The target is a proteic killer suppression protein from Candidatus Thermokryptus mobilis, possibly shown here as a single domain of it. It resembles the toxins of bacterial toxin–antitoxin pairs.

Target sequence: MKNWDEKKVLHLMKGSKKYITILPYSEFKKMERMVLRGMKVDKRKYDVRFKEELLVDLLSCFKGDVAKMAGFIERVNLLRDEPYPNGCEKLEGEIYKILIDDLFLFYRVDEKLRLITVVLVEVAG

The site has a greasy middle and a charged rim. Target strand residues Y19 to P24 offer backbone as well as side chains, while the target's helices add F28, M31, L55, V56, L59, V66 and A70. Around them sit the target's basic K8, K14, K18 and R49 and its acidic E52 and E74. The binder is a small protein with a long first helix, three strands and a short second helix.

Starting binder: MKLSEEEAIELLKEILEFMREMAKEYGRSVAVMLPPEDSDVALVLDREEGTIRVTVARSDDVEPVLQ

Modelled complex:
């Protein structure tokens, strides 16, 4: 059983520097509203999410290189603006396949929810 | 300090485990991964119901972004 602090926030430290912070979404949302106050809200976009199990597989594809994995994820996140980019291939159901950075990305599009779920990645070569 | 491949993967597994445990109590959890000393990349992981939204921020844009 983990002991949460008074703010229900877990900090992982590297030396004296906070490295990773884990907290409930409700607490994160309080901070986000303070930060985003006054910003214009753009038209709603698709939400792009990864199956949790896939993130470890992705980092392994990049040999533990978080920066390279982050660059790949930035390109995947472009689906938020255009879920059917040139070069995507529709498979059975609502599953699509596209090549990004030598990886085949398989994702499901739920148009009712405006939700894209990345379900599998495979090395293309 | 640079993490080995194995260290980076184990750290991610640990983060995901903490996020799952927190989500059991609160439904949805967030991890903010600040850049290490020699990296300009920060990640915000937002877990809900077995899926994660990943937001990428550069070190000069350190504030979390929710979409």
């Amino acid at each position: 059983m983990k002991n949460w602090d008074e703010k229900k926030v877990l900090h992982l430290m590297k030396g004296s520097k906070k490295y990773i912070t884990i907290l409930p979404y409700s607490e994160f949302k309080k901070m986000e509203r303070m930060v985003l106050r006054g910003m214009k809200v753009d038209k709603r976009k698709y939400d792009v999410r990864f199956k949790e199990e896939l993130l470890v597989d992705l980092l392994s594809c990049f040999k533990g290189d978080v920066a390279k994995m982050a660059g790949f994820i930035e390109r995947v996140n472009l689906l938020r603006d255009e879920p059917y980019p040139n070069g995507c291939e529709k498979l059975e159901g609502e599953i699509y396949k596209i090549l990004i950075d030598d990886l085949f990305l398989f994702y499901r599009v739920d148009e009712k929810l405006r939700l894209i779920t990345v379900v599998l990645v495979e090395v293309a070569g | 300090m640079k993490l080995s491949e194995e260290e980076a993967i184990e750290l991610l597994k640990e983060i995901l485990e903490f996020m799952r445990e927190m989500a059991k109590e609160y439904g949805r959890s967030v991890a903010v991964m600040l850049p290490p000393e020699d990296s300009d990349v920060a990640l915000v992981l937002d877990r809900e119901e077995g899926t994660i939204r990943v937001t990428v921020a550069r070190s000069d844009d350190v504030e979390p972004v929710l979409q």

Nobody has measured binding here: the structures and the effects of every swap are computed by a prediction model. Each round applies its swaps to the current lead, the best design so far, and is compared with it.

The first round combines F18W, V32D, L34M and R47P. The modelled interface deteriorates sharply, and the lead stays as it is. In the lead, the binder's F18 sits among target L10, L12 and I22, V32 and L34 pair through backbone with target T21 and Y19, and R47 forms a salt bridge with target E52. Afterwards the model cannot place the binder with confidence. R47P removes a positive charge facing an acid, which may contribute, but the four swaps cannot be separated.

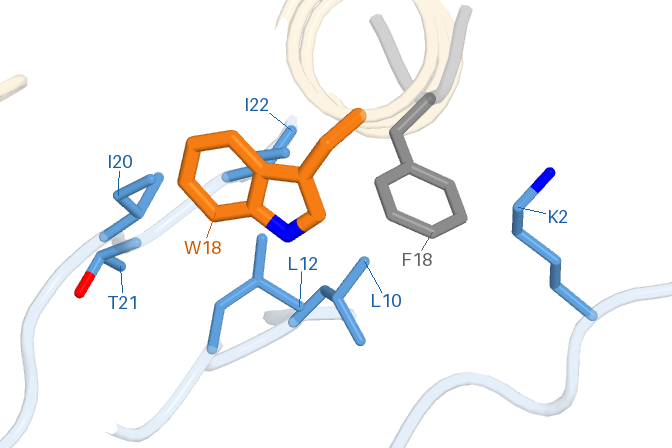
Close-up of F18W laid onto the earlier design's pose, with the old side chain gray, the new one orange, and target residues K2, L10, L12, I20, T21 and I22 blue. Each close-up shows one of several predicted models, with close polar atoms joined by dashes; the text goes by what most predictions agree on, which may be fewer bonds.

Next come I9L, L11F, P36E and R47D. They are disfavored by the calculation, so none is kept. On the first helix, L9 still covers target L59 and S60 and adds V56, while F11 keeps target Y19 but leaves I20. In a loop, E36 loses P36's contact with target Y19. D47 on the second strand now faces target E52, acid against acid, and that repulsion is a likely part of the loss.

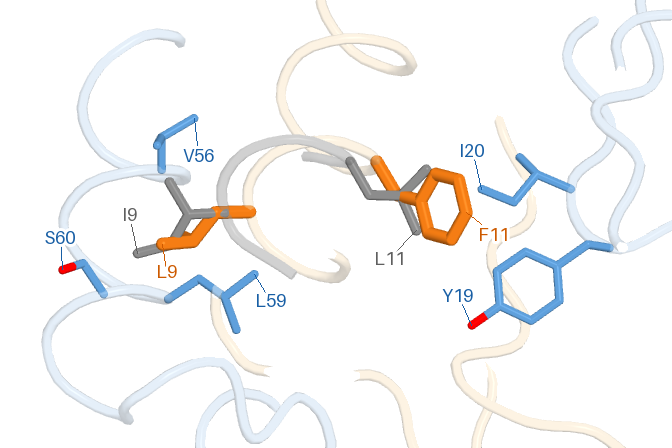
Close-up of I9L and L11F with target Y19, I20, V56, L59 and S60.

The third round pairs L34M with I52K. Predicted affinity falls steeply, and the lead is unchanged. I52, on the binder's third strand, bonds through backbone to target F50 and rests its side chain on target E52 and L55. With both swaps in, no trustworthy placement emerges. Lysine's charge probably suits greasy L55 poorly, though L34M may share the blame.

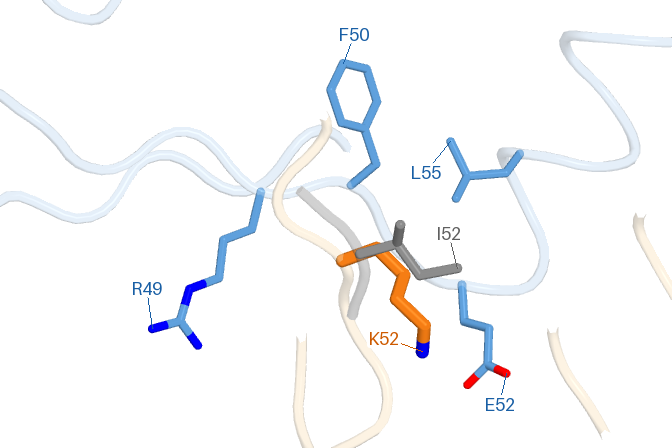
Close-up of I52K with target R49, F50, E52 and L55.

V41F and I52L follow, and computed binding hardly moves; the lead is retained. F41, on the second strand, reaches target V66, A67 and A70, where V41 made little contact. L52 keeps everything I52 had, plausibly because the two side chains are similar in size and greasiness. The extra aromatic contact brings no visible gain.

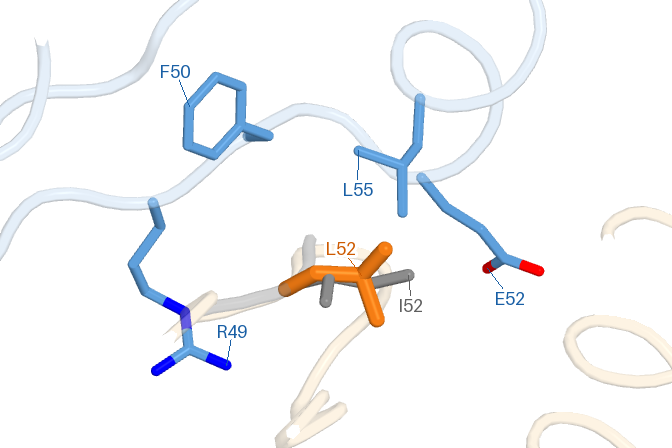
Close-up of I52L with target R49, F50, E52 and L55.

In the next round, R20Y, R28F, L34M and D46N go in together. The modelled interface gets worse, and all four are dropped. Y20 loses the first helix's salt bridge to target E52, F28 loses a backbone bond to target Y25, and N46 loses its contacts with target Y25 and R49. M34 moves from target Y19 to K8 and M31 as the whole pose shifts. Losing R20's charge opposite an acid is one plausible cause among several.

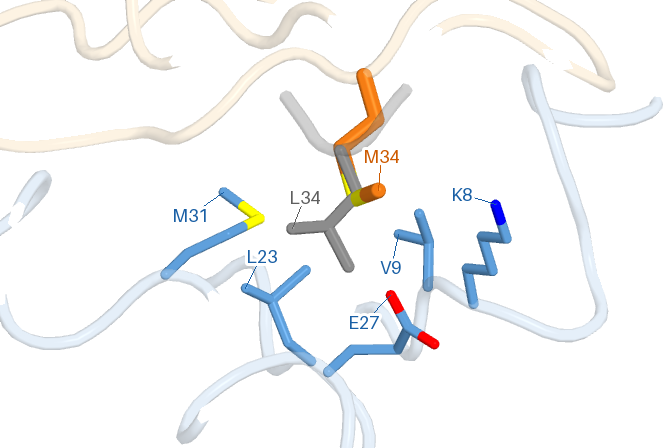
Close-up of L34M, the old binder laid onto the new pose, with target K8, V9, L23, E27 and M31.

E5V, L12F, E48A and I52T make up the following round. Predicted affinity drops, and the lead stands. V5 keeps target K63 but not G64; F12 holds target L55, V56 and L59 and adds M69; A48 is as marginal near target R49 as E48 was. T52 keeps its backbone bond to target F50 and its contact with L55, but leaves E52. So much survives that the contacts don't really explain the loss.

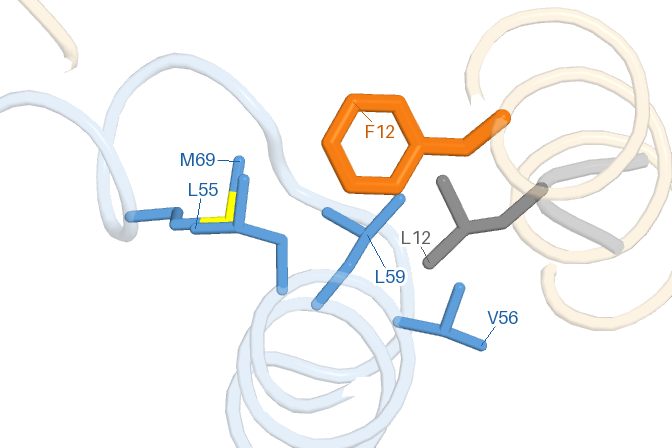
Close-up of L12F with target L55, V56, L59 and M69.

Now R20K is joined by L66F. The calculation scores the result about level with the lead, which is therefore kept. K20 has only a marginal contact with target E52, whereas R20 bridged it. On the second helix, F66 finds target T21 and M31, where L66 had no lasting partner. The new aromatic contact may offset the weaker charge pairing.

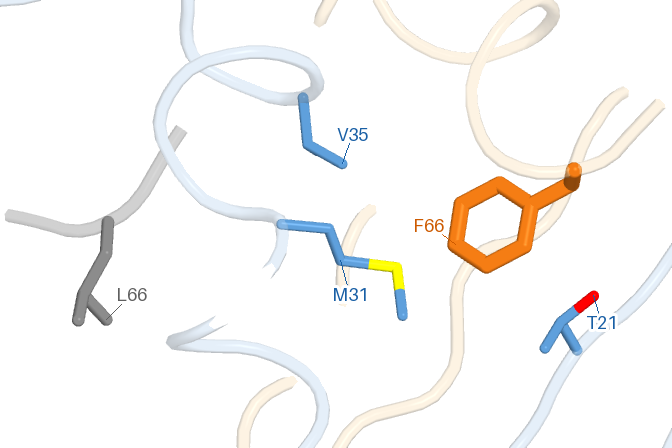
Close-up of L66F, the old binder laid onto the new pose, with target T21, M31 and V35.

A8S, L34I, P36A and L66F come next. The set is disfavored, and the lead carries on unaltered. S8 adds a side-chain hydrogen bond to the backbone of target G64, yet I34 loses target Y19 altogether, A36 trades Y19 for A67, and F66 finds no stable partner this time. The pose shifts too. One small polar gain probably cannot repay lost contact with Y19.

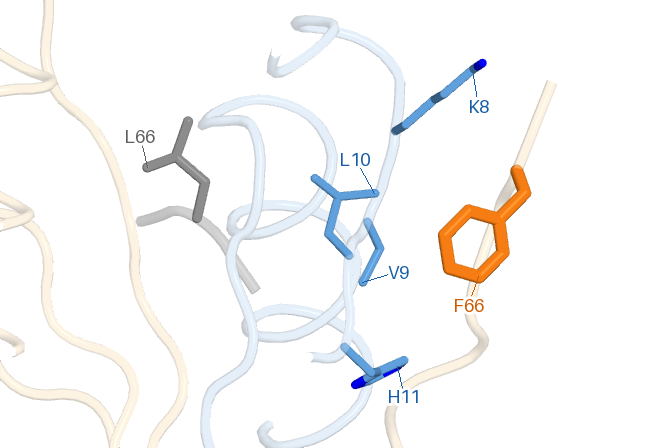
Close-up of L66F, the old binder laid onto the new pose, with target K8, V9, L10 and H11.

I15T and G27P are the swaps in the round after that. Here the modelled interface improves, and both are carried forward in a new lead. T15, on the first helix, still touches target I20 and now I22 as well. P27 sits in a loop and, like G27, has no steady contact with the target. Proline may help by stiffening the loop, but the contacts alone don't settle which swap matters.

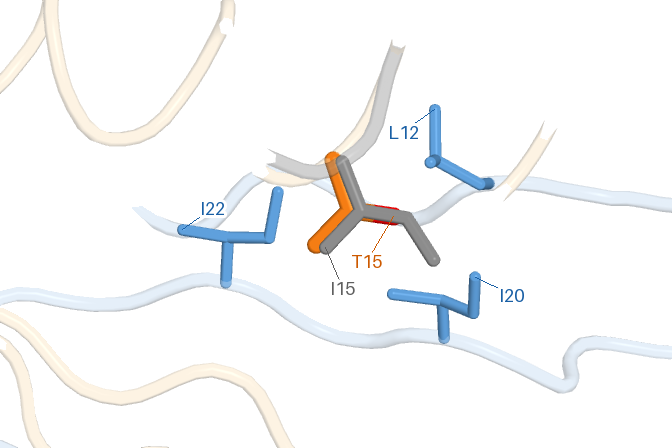
Close-up of I15T with target L12, I20 and I22.

On this new lead, S29A, V30P, M33F and V62L are tried. Computed binding goes down, and the lead remains. P30 keeps the backbone bond to target L23 and the contact with F28 but loses Y25. F33 leaves target I20 for V66, while L62 gains M31 and V35. A29 changes little. Proline generally suits strands badly, which may outweigh the gains.

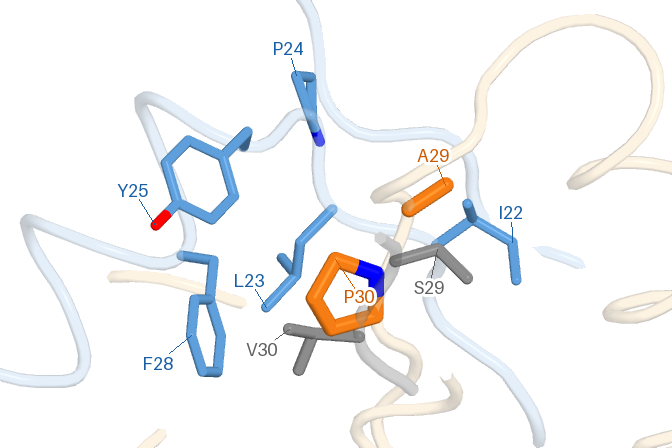
Close-up of V30P and S29A with target I22, L23, P24, Y25 and F28.

Y26E and M33Y are tested together. Predicted affinity stays about where it was, so the lead is not replaced. E26 keeps target P24 but gives up K8, while neighboring E25 forms a salt bridge with that same lysine. Y33 holds target I20 and adds Y19 and V66. The new charge pairing perhaps compensates for the lost tyrosine contact.

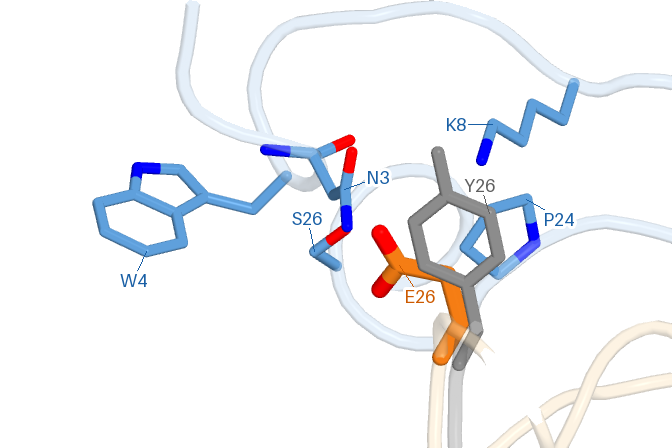
Close-up of Y26E with target N3, W4, K8, P24 and S26.

The next set is F18N, R47Y, V65F and L66F. It is favored by the calculation, and all four enter the lead. N18 keeps only target L10, and Y47 swaps a salt bridge with target E52 for plain contact. The second helix gains most: F65 spreads over target T21, L23, F28, M31 and L36, and F66 over K18, Y19, I20 and T21. Large aromatic rings probably cover this greasy surface better, though no swap is isolated.

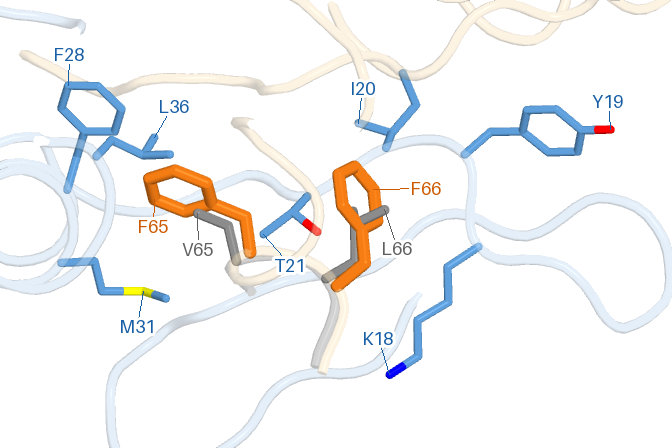
Close-up of V65F and L66F with target K18, Y19, I20, T21, F28, M31 and L36.

R28V and V30F are then added. The modelled interface weakens, and neither is kept. V28 loses the backbone bond and side-chain contact that R28 made with target Y25. F30 keeps all of V30's contacts, with target L23, Y25 and F28. Nearby, the binder's L34 lets go of target Y19. The extra bulk of F30 may strain the strand, but R28V is an equally good suspect.

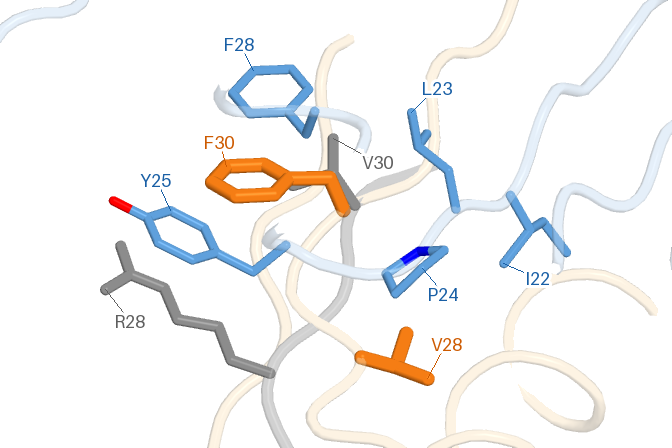
Close-up of V30F and R28V with target I22, L23, P24, Y25 and F28.

E5L, I9K, V32I and F66P form another round. Predicted affinity declines, and the lead holds. L5 keeps target K63, K9 trades L59 for V56 and a hydrogen bond to S60, and I32 adds F28. P66 keeps only a backbone bond to target K18, giving up Y19, I20 and T21. Losing that broad aromatic contact is a reasonable partial explanation.

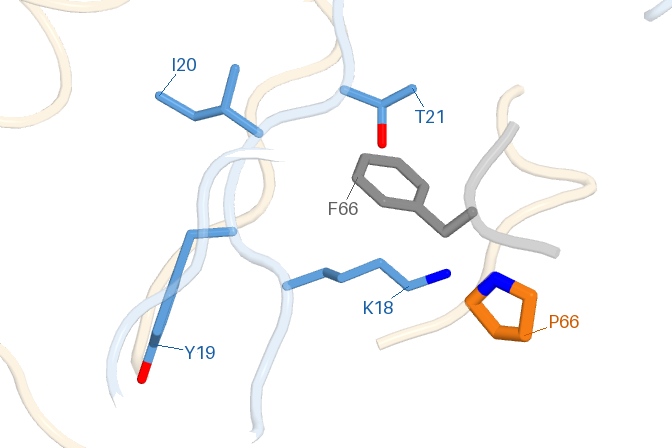
Close-up of F66P with target K18, Y19, I20 and T21.

R20M, E25N, S29A and F66A are up next. The calculation rates them worse, and the lead is untouched. M20 still touches target E52 but cannot bridge it, and N25 loses its salt bridge to target K8. A29 behaves like S29. A66 is too small to hold the patch F66 covered. Lost charge pairs and lost bulk both fit the decline.

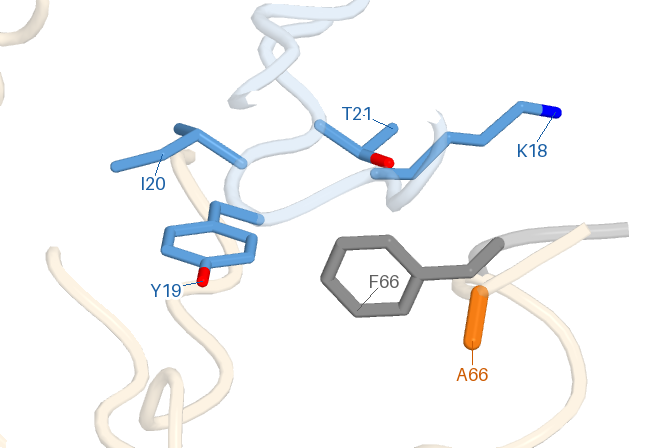
Close-up of F66A with target K18, Y19, I20 and T21.

Then E37P, V41T, E48K and R53Y are combined. Computed binding falls, and none is adopted. P37 loses target D65 and V66, along with side-chain hydrogen bonds to the backbone of V66 and A67. T41 slips off target A67, and K48 has no steady partner. Y53 touches target D47, V48, R49 and L115 but forfeits the salt bridge to D47. The lost polar links likely outweigh Y53's wider contact.

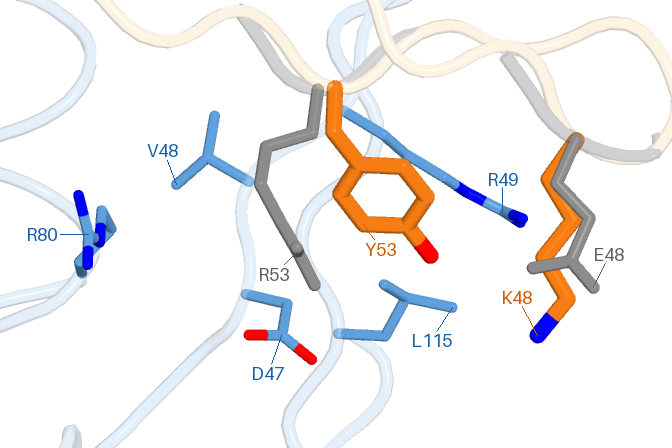
Close-up of R53Y and E48K with target D47, V48, R49, R80 and L115.

The best design overall is therefore the lead carrying I15T, G27P, F18N, R47Y, V65F and L66F. It is predicted to be far better than the starting binder.

Final binder: MKLSEEEAIELLKETLENMREMAKEYPRSVAVMLPPEDSDVALVLDYEEGTIRVTVARSDDVEPFFQ

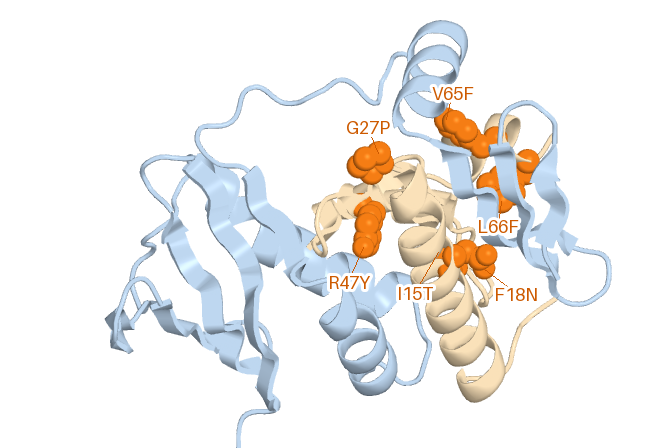
The whole final complex, target pale blue and binder pale orange, with side chains that differ from the start as orange spheres.

What do the predictions favor against this target? First, a greasy core: the binder's L12 against target L55, V56 and L59, and an aliphatic residue at 52, where leucine matches isoleucine but the sets with lysine or threonine fare worse. Second, phenylalanine at 65 and 66, over the target's T21 to M31 region and K18 to T21. F66's value seems to depend on its surroundings, since L66F did not help in earlier rounds.

Third, backbone pairing along the target's Y19 to Y25 edge, with L34, V30 and R28 left alone; every set that changed them did worse. Fourth, charges matched to the rim: R20 near target E52, though lysine was tolerated, E25 near K8, and R53 near D47. Position 47 accepts tyrosine, while the sets placing aspartate or proline there did worse.

What to avoid is acid facing E52, proline at 30, 37 or 66, and small residues at 66. Most swaps were tested in groups, so these are leanings rather than proofs.